Design review of an antibody Fv against a Pseudomonas CdiI immunity protein

The starting design was an antibody Fv of 226 residues, set against the helices and adjoining loops of a CdiI immunity protein domain-containing protein from Pseudomonas. All structures and binding effects described here were computed, not measured.

Target: MKTDQYANLSRLLGCYFHQDWTEEFSDSNHVFEEIVKCEPLSCLRDSVKEIEHLLSQPMTETDYSEIMTTTLGCYFEPSSEHTHYSDWLSKMAIYFTSQQ

Starting design: VH: QVQLVQSGAEVKKPGASVKVSCKAFGYTLTSHYIHWVRQAPGQGLEWVGWILFKSGKTNYAQKFQGRVTMTRDTSISTAYMELSRLRSDDTAVYYCARLVSPRRDLDIWGQGTMVTVSS VL: DIQMTQSPSSVSASVGDRVTIACRASESVALRVNWYQQRPGKAPQLLIYAADELESGVPSRFSGSGSGTDFTLTINSLQPEDFATYYCQQHRRRPWTFGGGTKLEIK

Predicted complex (target, then binder):
């Protein structure tokens, strides 16, 4: 999986879901709200495209965990919100789309 | 304009403590962290830790754990770093810097405070 | 701790030259690399964040690239004001660590 194929998503996940993100945000929805507040619409739009591409891949939850944590630098743990990476990414894409 | 202004240079003896202040002027955008970074003369940059300005929560590099204490006073927009049991290799310029959320970078730096530890 | 290894430690170049500075992380840091410029006697200044994003007000002759473990800062058409020390820095995992610096001297 190439990092530059997901450059916008990697930037967002690594910057907002960083090692200390729970010190700043009570849950991922609050992080999504901050992303929308701070980022240009083009970034949101490109990130939705990247999420849709990622979700189109035949991947297990283990595959998602590897890509999300290592390649994309994301510290979000789906079990903390009783979800899976695929559902969580879908939620993010839906939210970003609704703000456009 | 956001600006960080630090207290003046300090000369200390080994075993003493030093407390450096960092006062913020203007608006702090979305960032609530103040990071501390030091630089020994002629050398590179070394991260000391951060304080989350609103809550007062801290995180220190392991190297400084037990010797550094970071605090803040929200009423005067000031962060502090205290380093105890000073030794000669603590001689450095100590910078405070604002974390720019959401990008997680240090865009506004104080002017630096020289701390010299000599017997 | 994630070690950031910067090369070269110093470089001497002429105005108009293209200079490339490399930075290698001891483990993947994804895109969590910033680049700073430090002029003599001054605090560091942010140049690049997220590996390749230019900070506002930074001249377009500066560019960054890379992901994972290998990163570069490139200065195209070097100017006299570019002499300084350059640092890469990772923020993927605490403690935040800087490269050893690259001192750029203009001939």
């Amino acid at each position: 999986m190439k990092t530059d194929q997901y450059a916008n998503l990697s930037r967002l996940l690594g910057c907002y879901f960083h090692q200390d993100w729970t010190e700043e945000f009570s849950d991922s929805n609050h992080v999504f709200e901050e992303i929308v507040k701070c980022e240009p619409l083009s970034c949101l739009r490109d990130s939705v495209k990247e999420i849709e591409h990622l979700l189109s891949q035949p991947m297990t939850e283990t595959d998602y965990s590897e890509i999300m944590t290592t390649t994309l630098g994301c510290y979000f743990e789906p079990s903390s919100e009783h979800t899976h990476y695929s559902d969580w990414l879908s939620k993010m894409a839906i939210y970003f789309t609704s703000q456009q | 304009q956001v600006q960080l202004v630090q207290s003046g240079a300090e000369v200390k003896k080994p075993g003493a403590s030093v407390k450096v202040s960092c006062k913020a002027f203007g608006y702090t955008l979305t960032s609530h962290y103040i990071h501390w970074v030091r630089q020994a003369p002629g050398q590179g940059l070394e991260w000391v830790g951060w304080i989350l300005f609103k809550s007062g929560k801290t995180n220190y590099a392991q190297k400084f754990q037990g010797r550094v204490t970071m605090t803040r006073d929200t009423s005067i927009s000031t962060a502090y770093m205290e380093l105890s049991r000073l030794r000669s290799d603590d001689t450095a310029v100590y910078y405070c810097a604002r974390l720019v959320s959401p990008r997680r970078d240090l865009d506004i730096w104080g002017q630096g405070t020289m701390v010299t530890v000599s017997s | 701790d994630i070690q950031m290894t910067q090369s070269p430690s110093s470089v001497s170049a002429s105005v108009g030259d293209r200079v490339t500075i490399a930075c290698r992380a001891s483990e993947s840091v994804a895109l969590r690399v910033n680049w700073y410029q430090q002029r003599p006697g001054k605090a560091p200044q942010l140049l690049i964040y997220a590996a390749d994003e230019l900070e506002s007000g930074v001249p377009s002759r500066f560019s960054g690239s890379g992901s994972g473990t290998d990163f570069t800062l490139t200065i195209n058409s070097l100017q006299p004001e570019d002499f300084a020390t350059y640092y890469c820095q990772q923020h993927r995992r605490r403690p935040w660590t800087f490269g050893g610096g690259t001192k750029l001297e203009i001939k």

Numbering is sequential along each chain, and binder residues are marked VH or VL.

VH covered an acidic stretch of the target. VH Tyr33 and Trp50 hydrogen-bonded to target Glu24 and Asp20, respectively, and VH Lys57 paired with target Glu23. From CDR-H3, VH Pro102 rested on target Tyr16, while VH Arg104 lay against target Cys15 and His18 and formed a salt bridge with Glu24.

VL Leu31, Arg32, Ala50, Glu53 and Ser67 lined the target's helical surface from Thr3 to Gly14. In CDR-L3, VL Arg92 reached the target loop bearing Gly73 and Tyr75, and VL Arg94 held target Gln19 and Asp20.

The first variant changed VH Asp105 to Ser and VL Arg92 to Leu, which was predicted to render the binder stickier toward the target. VH position 105, in CDR-H3, had no lasting target contact in either form. VL Leu92 gave up the arginine's hydrogen bond to the target Thr69 backbone and its side-chain contacts with Tyr75, but stayed against Gly73 and kept the backbone hydrogen bond to Tyr75. The lost contacts were apparently dispensable, though neither change could be credited alone. Both were carried forward in the incumbent, the best design so far.

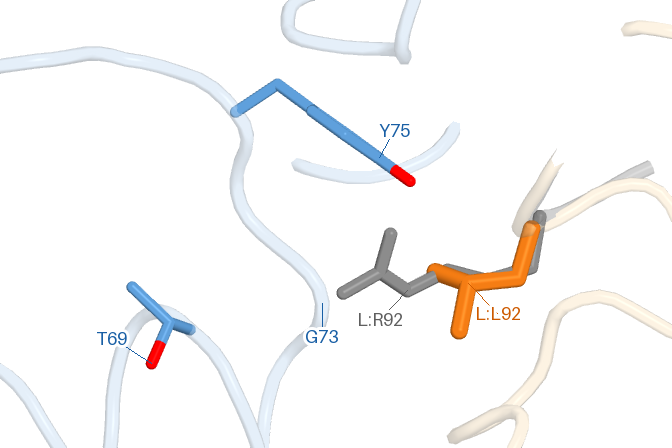
VL Arg92 to Leu beside target Thr69, Gly73 and Tyr75, with the old side chain gray, the new one orange and target residues blue. The close-ups each come from a single predicted structure, whose polar contacts are dashed; a bond that most other predictions lack is treated as absent in the text.

The variant with VH Leu52 to Arg and VH Lys57 to Phe, both in CDR-H2, showed far poorer predicted binding. VH Leu52 had only grazed target Glu23, whereas the arginine bonded to its backbone and lay against both Glu23 and Glu24. VH Phe57 still touched target Glu23 but could not replace the lysine's salt bridge. Losing that charge pair was a plausible cause, although the larger residue at VH position 52 may also have fitted badly.

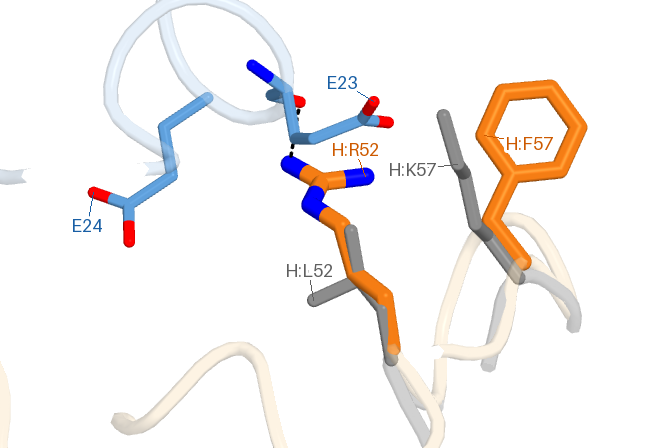
VH Leu52 to Arg and VH Lys57 to Phe, with target Glu23 and Glu24.

With VH Ser101 to Asn and VL Ala30 to Lys, the binder was expected to associate less readily than the incumbent. In CDR-H3, the asparagine turned a marginal contact with target Glu24 into a hydrogen bond. In CDR-L1, the lysine traded the alanine's packing against target Leu72 for contact with Thr71 and a bond to the Thr70 backbone, while VL Leu92 came away from target Gly73. The lost packing may have outweighed the new polar contacts, but the two changes were not separated.

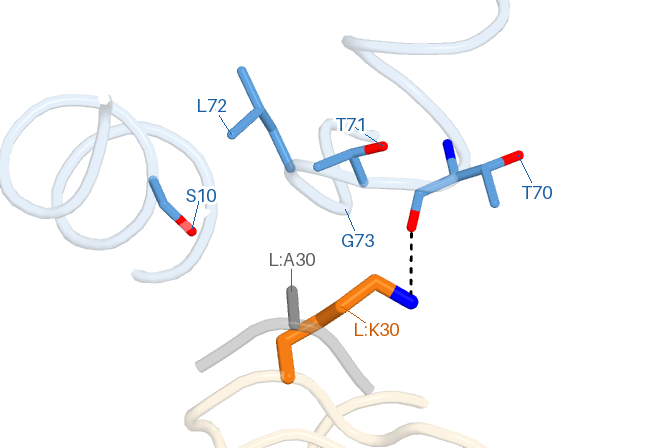
VL Ala30 to Lys, with target Thr70, Thr71, Leu72 and Gly73.

Predicted binding after changing VH Pro102 to Leu was about the same. The leucine kept this CDR-H3 position on target Tyr16 and also reached Cys38, and neighbouring VH Ser101 gained a hydrogen bond to target Glu24. The extra nonpolar contact brought no evident benefit, and the incumbent stood.

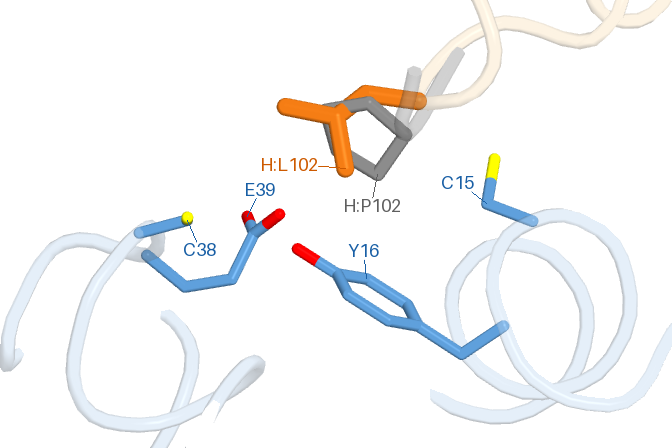
VH Pro102 to Leu, with target Cys15, Tyr16, Cys38 and Glu39.

Within CDR-L1, changing VL Arg32 to Tyr decreased the computed affinity. The arginine had lain against target Gly14 and Gly73 and bonded to the backbone of Ser10, Leu72 and Gly73. Tyrosine bonded to the target backbone at Ser10, Gly14 and Leu72, and to the Ser10 side chain as well. These contacts did not explain the decline, though a rigid ring may have been awkward so close to the target's main chain.

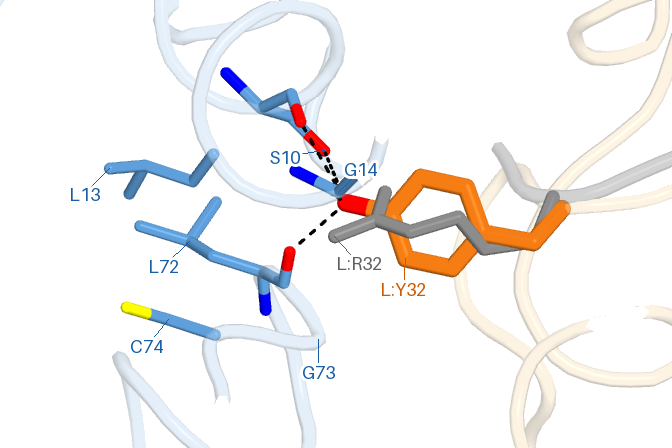
VL Arg32 to Tyr, with target Ser10, Gly14, Leu72 and Gly73.

Changing VH Pro102 to His made the modelled binder stickier toward the target. Histidine rested on target Tyr16 as proline had, and VH Ser101 gained a hydrogen bond to target Glu24. That bond had also appeared with leucine, so it was unlikely to be the whole explanation. A flat, polar ring may simply have suited the tyrosine's surroundings better than an aliphatic side chain. This variant became the incumbent.

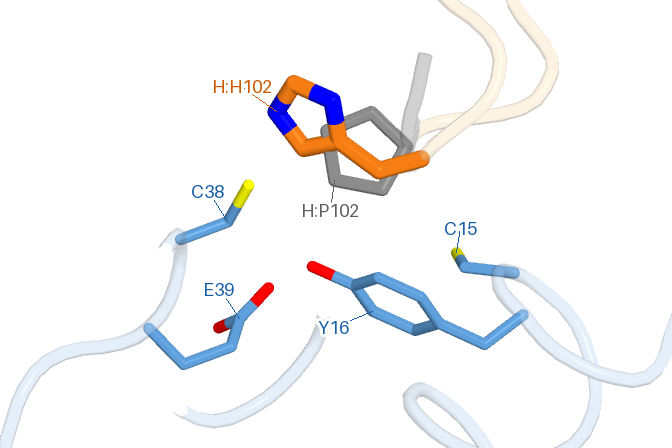
VH Pro102 to His, with target Cys15, Tyr16, Cys38 and Glu39.

The variant combining VL Ala30 to Asp with VL Arg32 to Lys showed poorer predicted binding. The aspartate stayed on target Leu72, touched Thr71 and hydrogen-bonded to Ser10. The lysine kept the arginine's bond to the target Leu72 backbone but lost the one to Ser10, and VL Glu53 slipped off target Arg11. Charged groups are costly to withdraw from water, and neither new residue found a salt bridge to the target in return, so either could have been responsible.

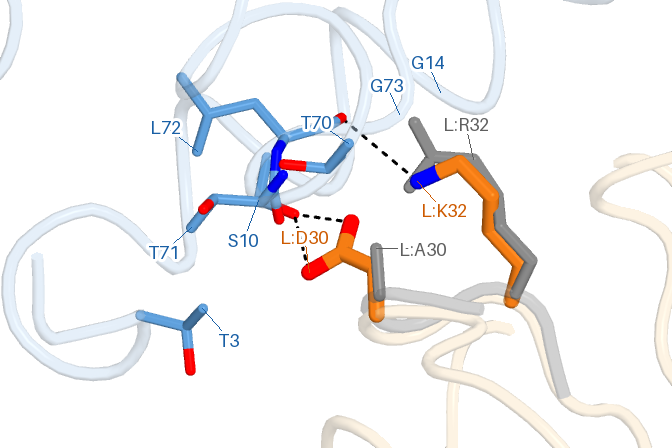
VL Ala30 to Asp and VL Arg32 to Lys, with target Ser10, Gly14, Thr71, Leu72 and Gly73.

With VH Arg103 to Lys, the binder was expected to associate about as readily as the incumbent. Both side chains only brushed target Cys15 from CDR-H3. Elsewhere, VL Glu53 gained a salt bridge to target Arg11 and VL Ser67 lost a hydrogen bond to target Thr3. The result fitted a swap that preserved charge at a peripheral position, and the change was not kept.

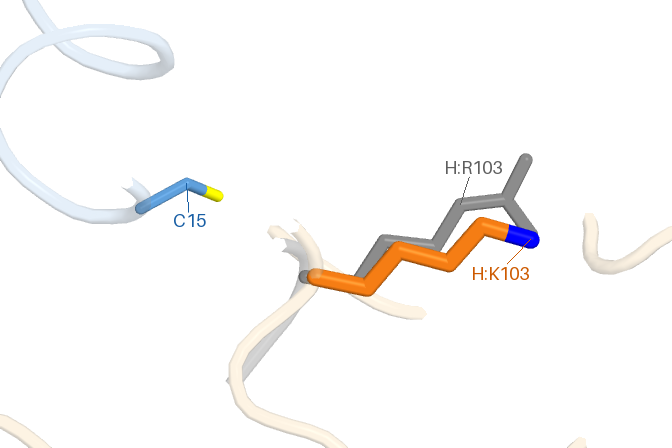
VH Arg103 to Lys, with target Cys15.

Computed binding after changing VL Arg93 to Phe was reduced. This CDR-L3 position made only glancing contact with target Gln19 and Tyr75 before and after, and VL Leu31 gained contact with target Ala7, so the contacts offered no clear cause. A large hydrophobic ring with little to bury itself against may have been unfavorable.

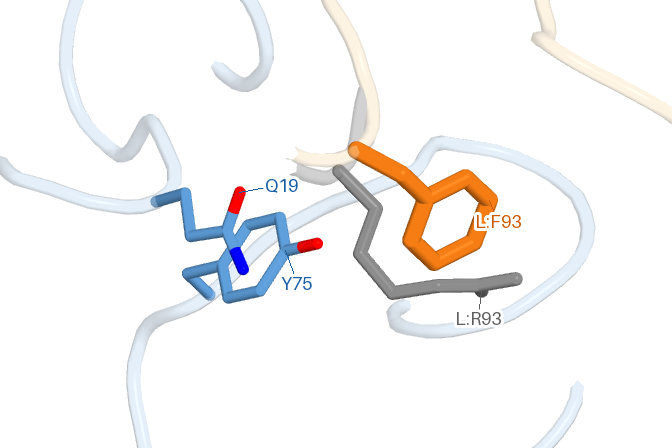
VL Arg93 to Phe, with target Gln19 and Tyr75.

Together, VH Arg104 to Lys and VL Arg93 to Thr greatly decreased the predicted affinity. The lysine still lay against target Cys15 and His18, but lost the hydrogen bond to His18 and the salt bridges that the incumbent's arginine made with Asp20 and Glu24. The threonine gained a hydrogen bond to target Tyr75, while VL Glu53 lost contact with target Arg11. Arginine's broad guanidinium group can engage several partners in a way that lysine's amine cannot easily copy. That made the VH change the likelier cause, although it was not tested alone.

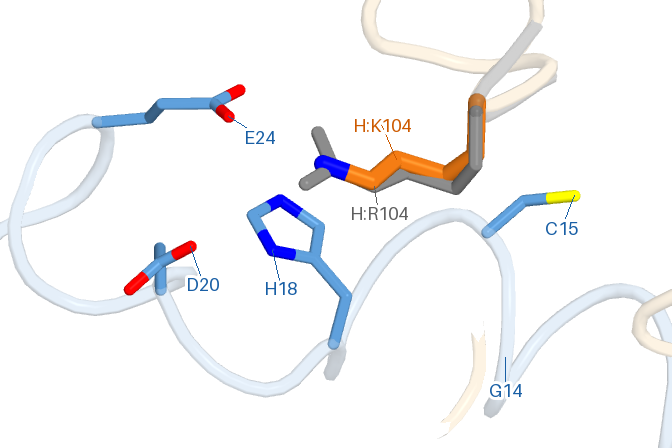
VH Arg104 to Lys, with target Cys15, His18, Asp20 and Glu24.

Changing VL Leu31 to Thr left the modelled binder about as sticky as before. In CDR-L1, the leucine's packing against target Ser10 gave way to a hydrogen bond with the same residue. The small polar serine seemed to accept either kind of partner, and the incumbent kept its leucine.

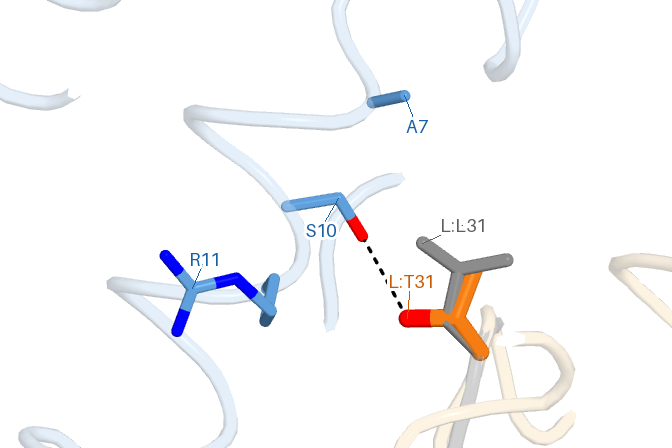
VL Leu31 to Thr, with target Ala7, Ser10 and Arg11.

The VL Arg93 to Ser variant showed essentially unchanged predicted binding and was not adopted. Serine, like arginine, hardly reached target Gln19 and Tyr75. The positive charge therefore appeared unnecessary, suggesting that the earlier phenylalanine had suffered from its bulk or hydrophobicity.

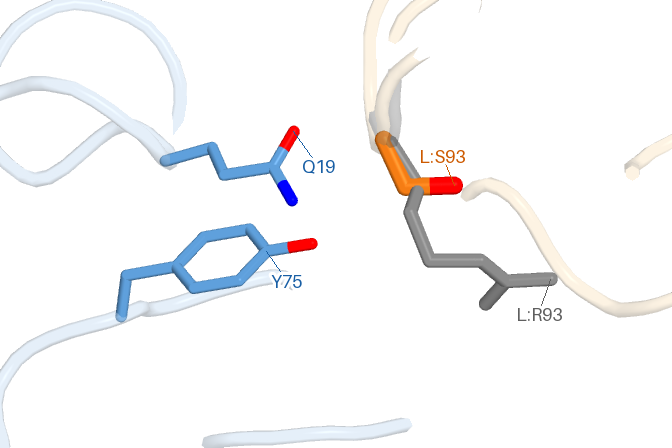
VL Arg93 to Ser, with target Gln19 and Tyr75.

With VL Arg32 to Gln, the binder was expected to associate more readily than the incumbent. Glutamine stayed against target Gly14 and bonded to the Gly73 backbone, in place of the arginine's bonds to the backbone of Ser10 and Leu72. Along the same loop, VL Ser28 gained a hydrogen bond to the target Thr70 backbone, and VL Leu31 met target Ala7. A shorter, neutral amide may have satisfied the target's main chain without burying a charge, while letting CDR-L1 settle more comfortably. The change was carried forward.

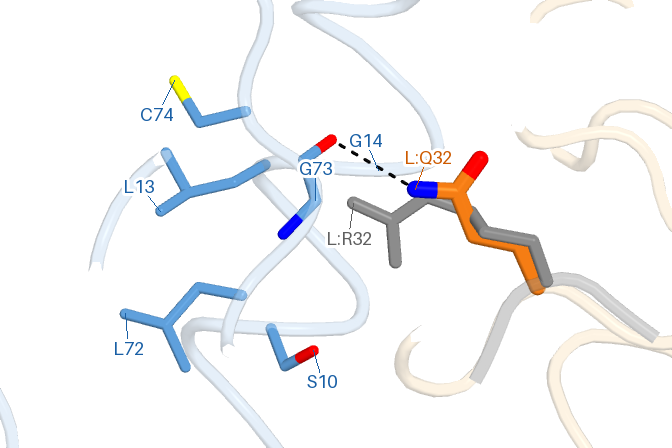
VL Arg32 to Gln, with target Ser10, Gly14, Leu72 and Gly73.

Predicted binding after changing VH Ser101 to Thr was roughly level. Threonine lost the serine's hydrogen bond to target Glu24 and made no stable contact of its own. Nearby, VH His102 gained a hydrogen bond to target Glu34 and VH Arg104 a salt bridge to target Asp20, while VL Ser67 lost its bond to target Thr3. Gains and losses may have cancelled, and the serine stayed.

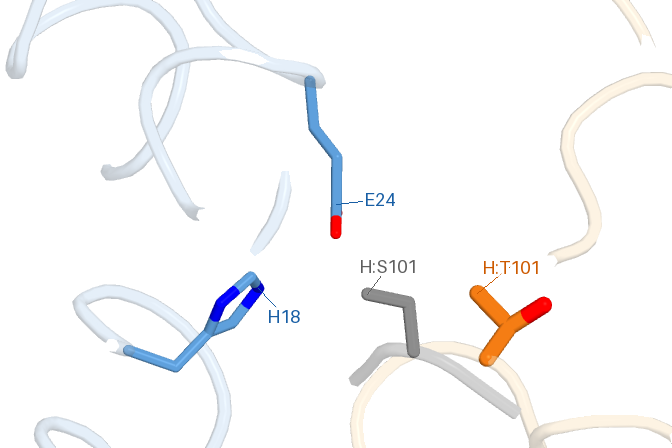
VH Ser101 to Thr, with target His18 and Glu24.

Within CDR-L2, changing VL Glu53 to Asp did not appreciably alter the computed affinity. The incumbent's glutamate lay against target Arg11, which the shorter aspartate scarcely reached. Close contact there seemed to contribute little, and the incumbent was retained.

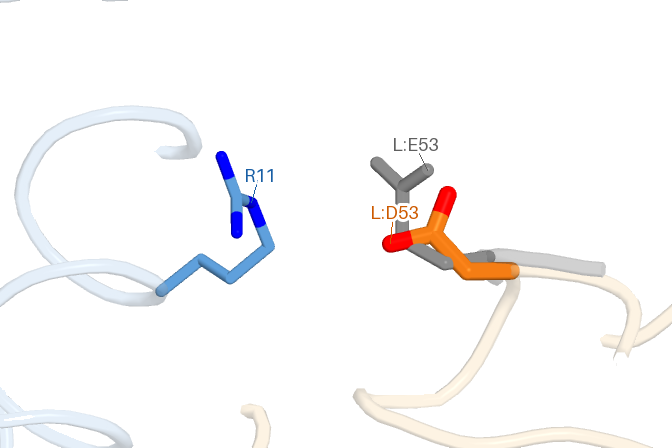
VL Glu53 to Asp, with target Arg11.

Changing VL Ala50 to Val and VL Leu92 to Ala was predicted to make the binder neither noticeably more nor less sticky. In CDR-L2, valine added target Cys15 to the existing contact with Arg11. In CDR-L3, alanine lost the packing against target Gly73 but preserved the backbone hydrogen bond to Tyr75. Several contacts shifted elsewhere too. The changes may have been individually neutral or may have offset each other, and neither was kept.

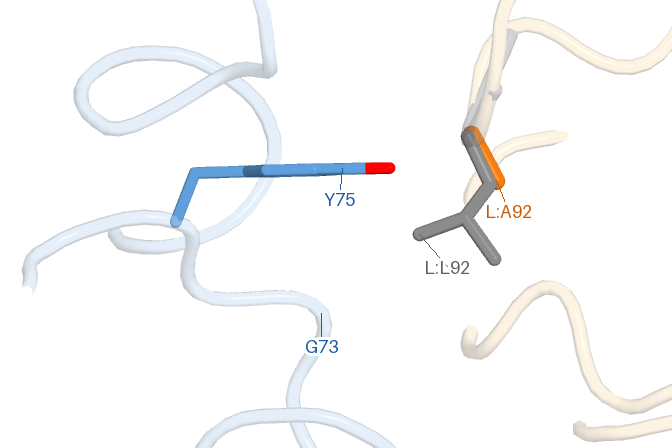
VL Leu92 to Ala, with target Gly73 and Tyr75.

The VL Arg93 to Asn variant showed much the same predicted binding as the incumbent. Asparagine hydrogen-bonded to target Gln19 and Tyr75, which arginine had only skimmed, and VH Arg104 gained a salt bridge to target Asp20. Hydrogen bonds at the rim of an interface often just replace bonds to water, which may explain why these earned nothing. The change was set aside.

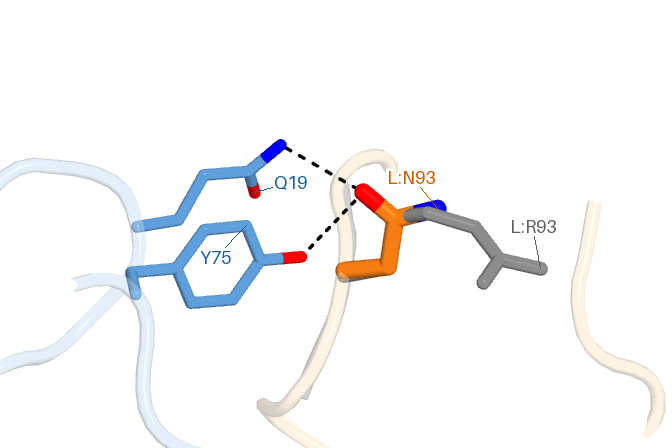
VL Arg93 to Asn, with target Gln19 and Tyr75.

The best design overall carried VH Pro102 to His, VH Asp105 to Ser, VL Arg32 to Gln and VL Arg92 to Leu. It was predicted to bind far better than the starting design, and its interface was modelled with confidence.

Final design: VH: QVQLVQSGAEVKKPGASVKVSCKAFGYTLTSHYIHWVRQAPGQGLEWVGWILFKSGKTNYAQKFQGRVTMTRDTSISTAYMELSRLRSDDTAVYYCARLVSHRRSLDIWGQGTMVTVSS VL: DIQMTQSPSSVSASVGDRVTIACRASESVALQVNWYQQRPGKAPQLLIYAADELESGVPSRFSGSGSGTDFTLTINSLQPEDFATYYCQQHLRRPWTFGGGTKLEIK

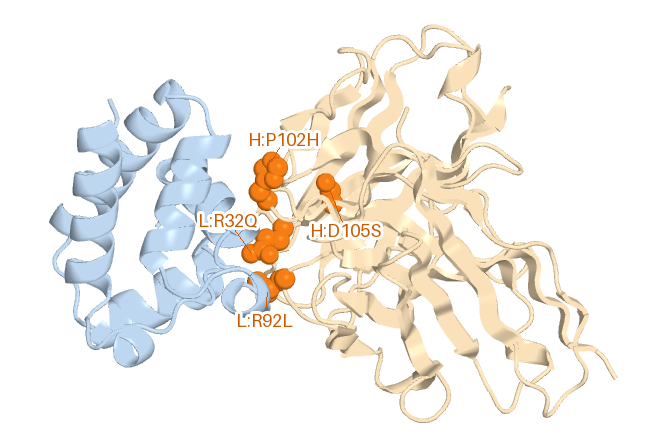
The whole final complex, with the target pale blue, the binder pale orange and the side chains that differ from the start as orange spheres.

The predictions favored a binder that met the target's acidic Asp20, Glu23 and Glu24 with well-placed positive charges, notably arginine at VH 104 and lysine at VH 57. The largest setbacks came when either was replaced, though each time alongside another change. VH Tyr33, VH Trp50 and VL Arg94 held the same patch in both the starting and final designs but were never varied.

Away from that patch, the predictions favored histidine at VH 102 against target Tyr16, and neutral glutamine at VL 32 against target Gly14 and the Gly73 backbone, each supported by a single change. Leucine at VL 92 and serine at VH 105 were supported only as a pair, and the backbone bond from VL 92 to target Tyr75 survived every side chain tried. Small, nonpolar alanine remained the safest choice at VL 30, beside target Leu72.

The predictions argued against tyrosine at VL 32, phenylalanine at VL 93 and, less certainly, charged residues at VL 30. Modest swaps at VH 103, VL 31 and VL 53, or serine or asparagine at VL 93, made little difference. Extra hydrogen bonds alone were a poor guide: the favored design kept its salt bridges to the acidic patch and offered uncharged side chains to the target's backbone around Gly14 and Gly73.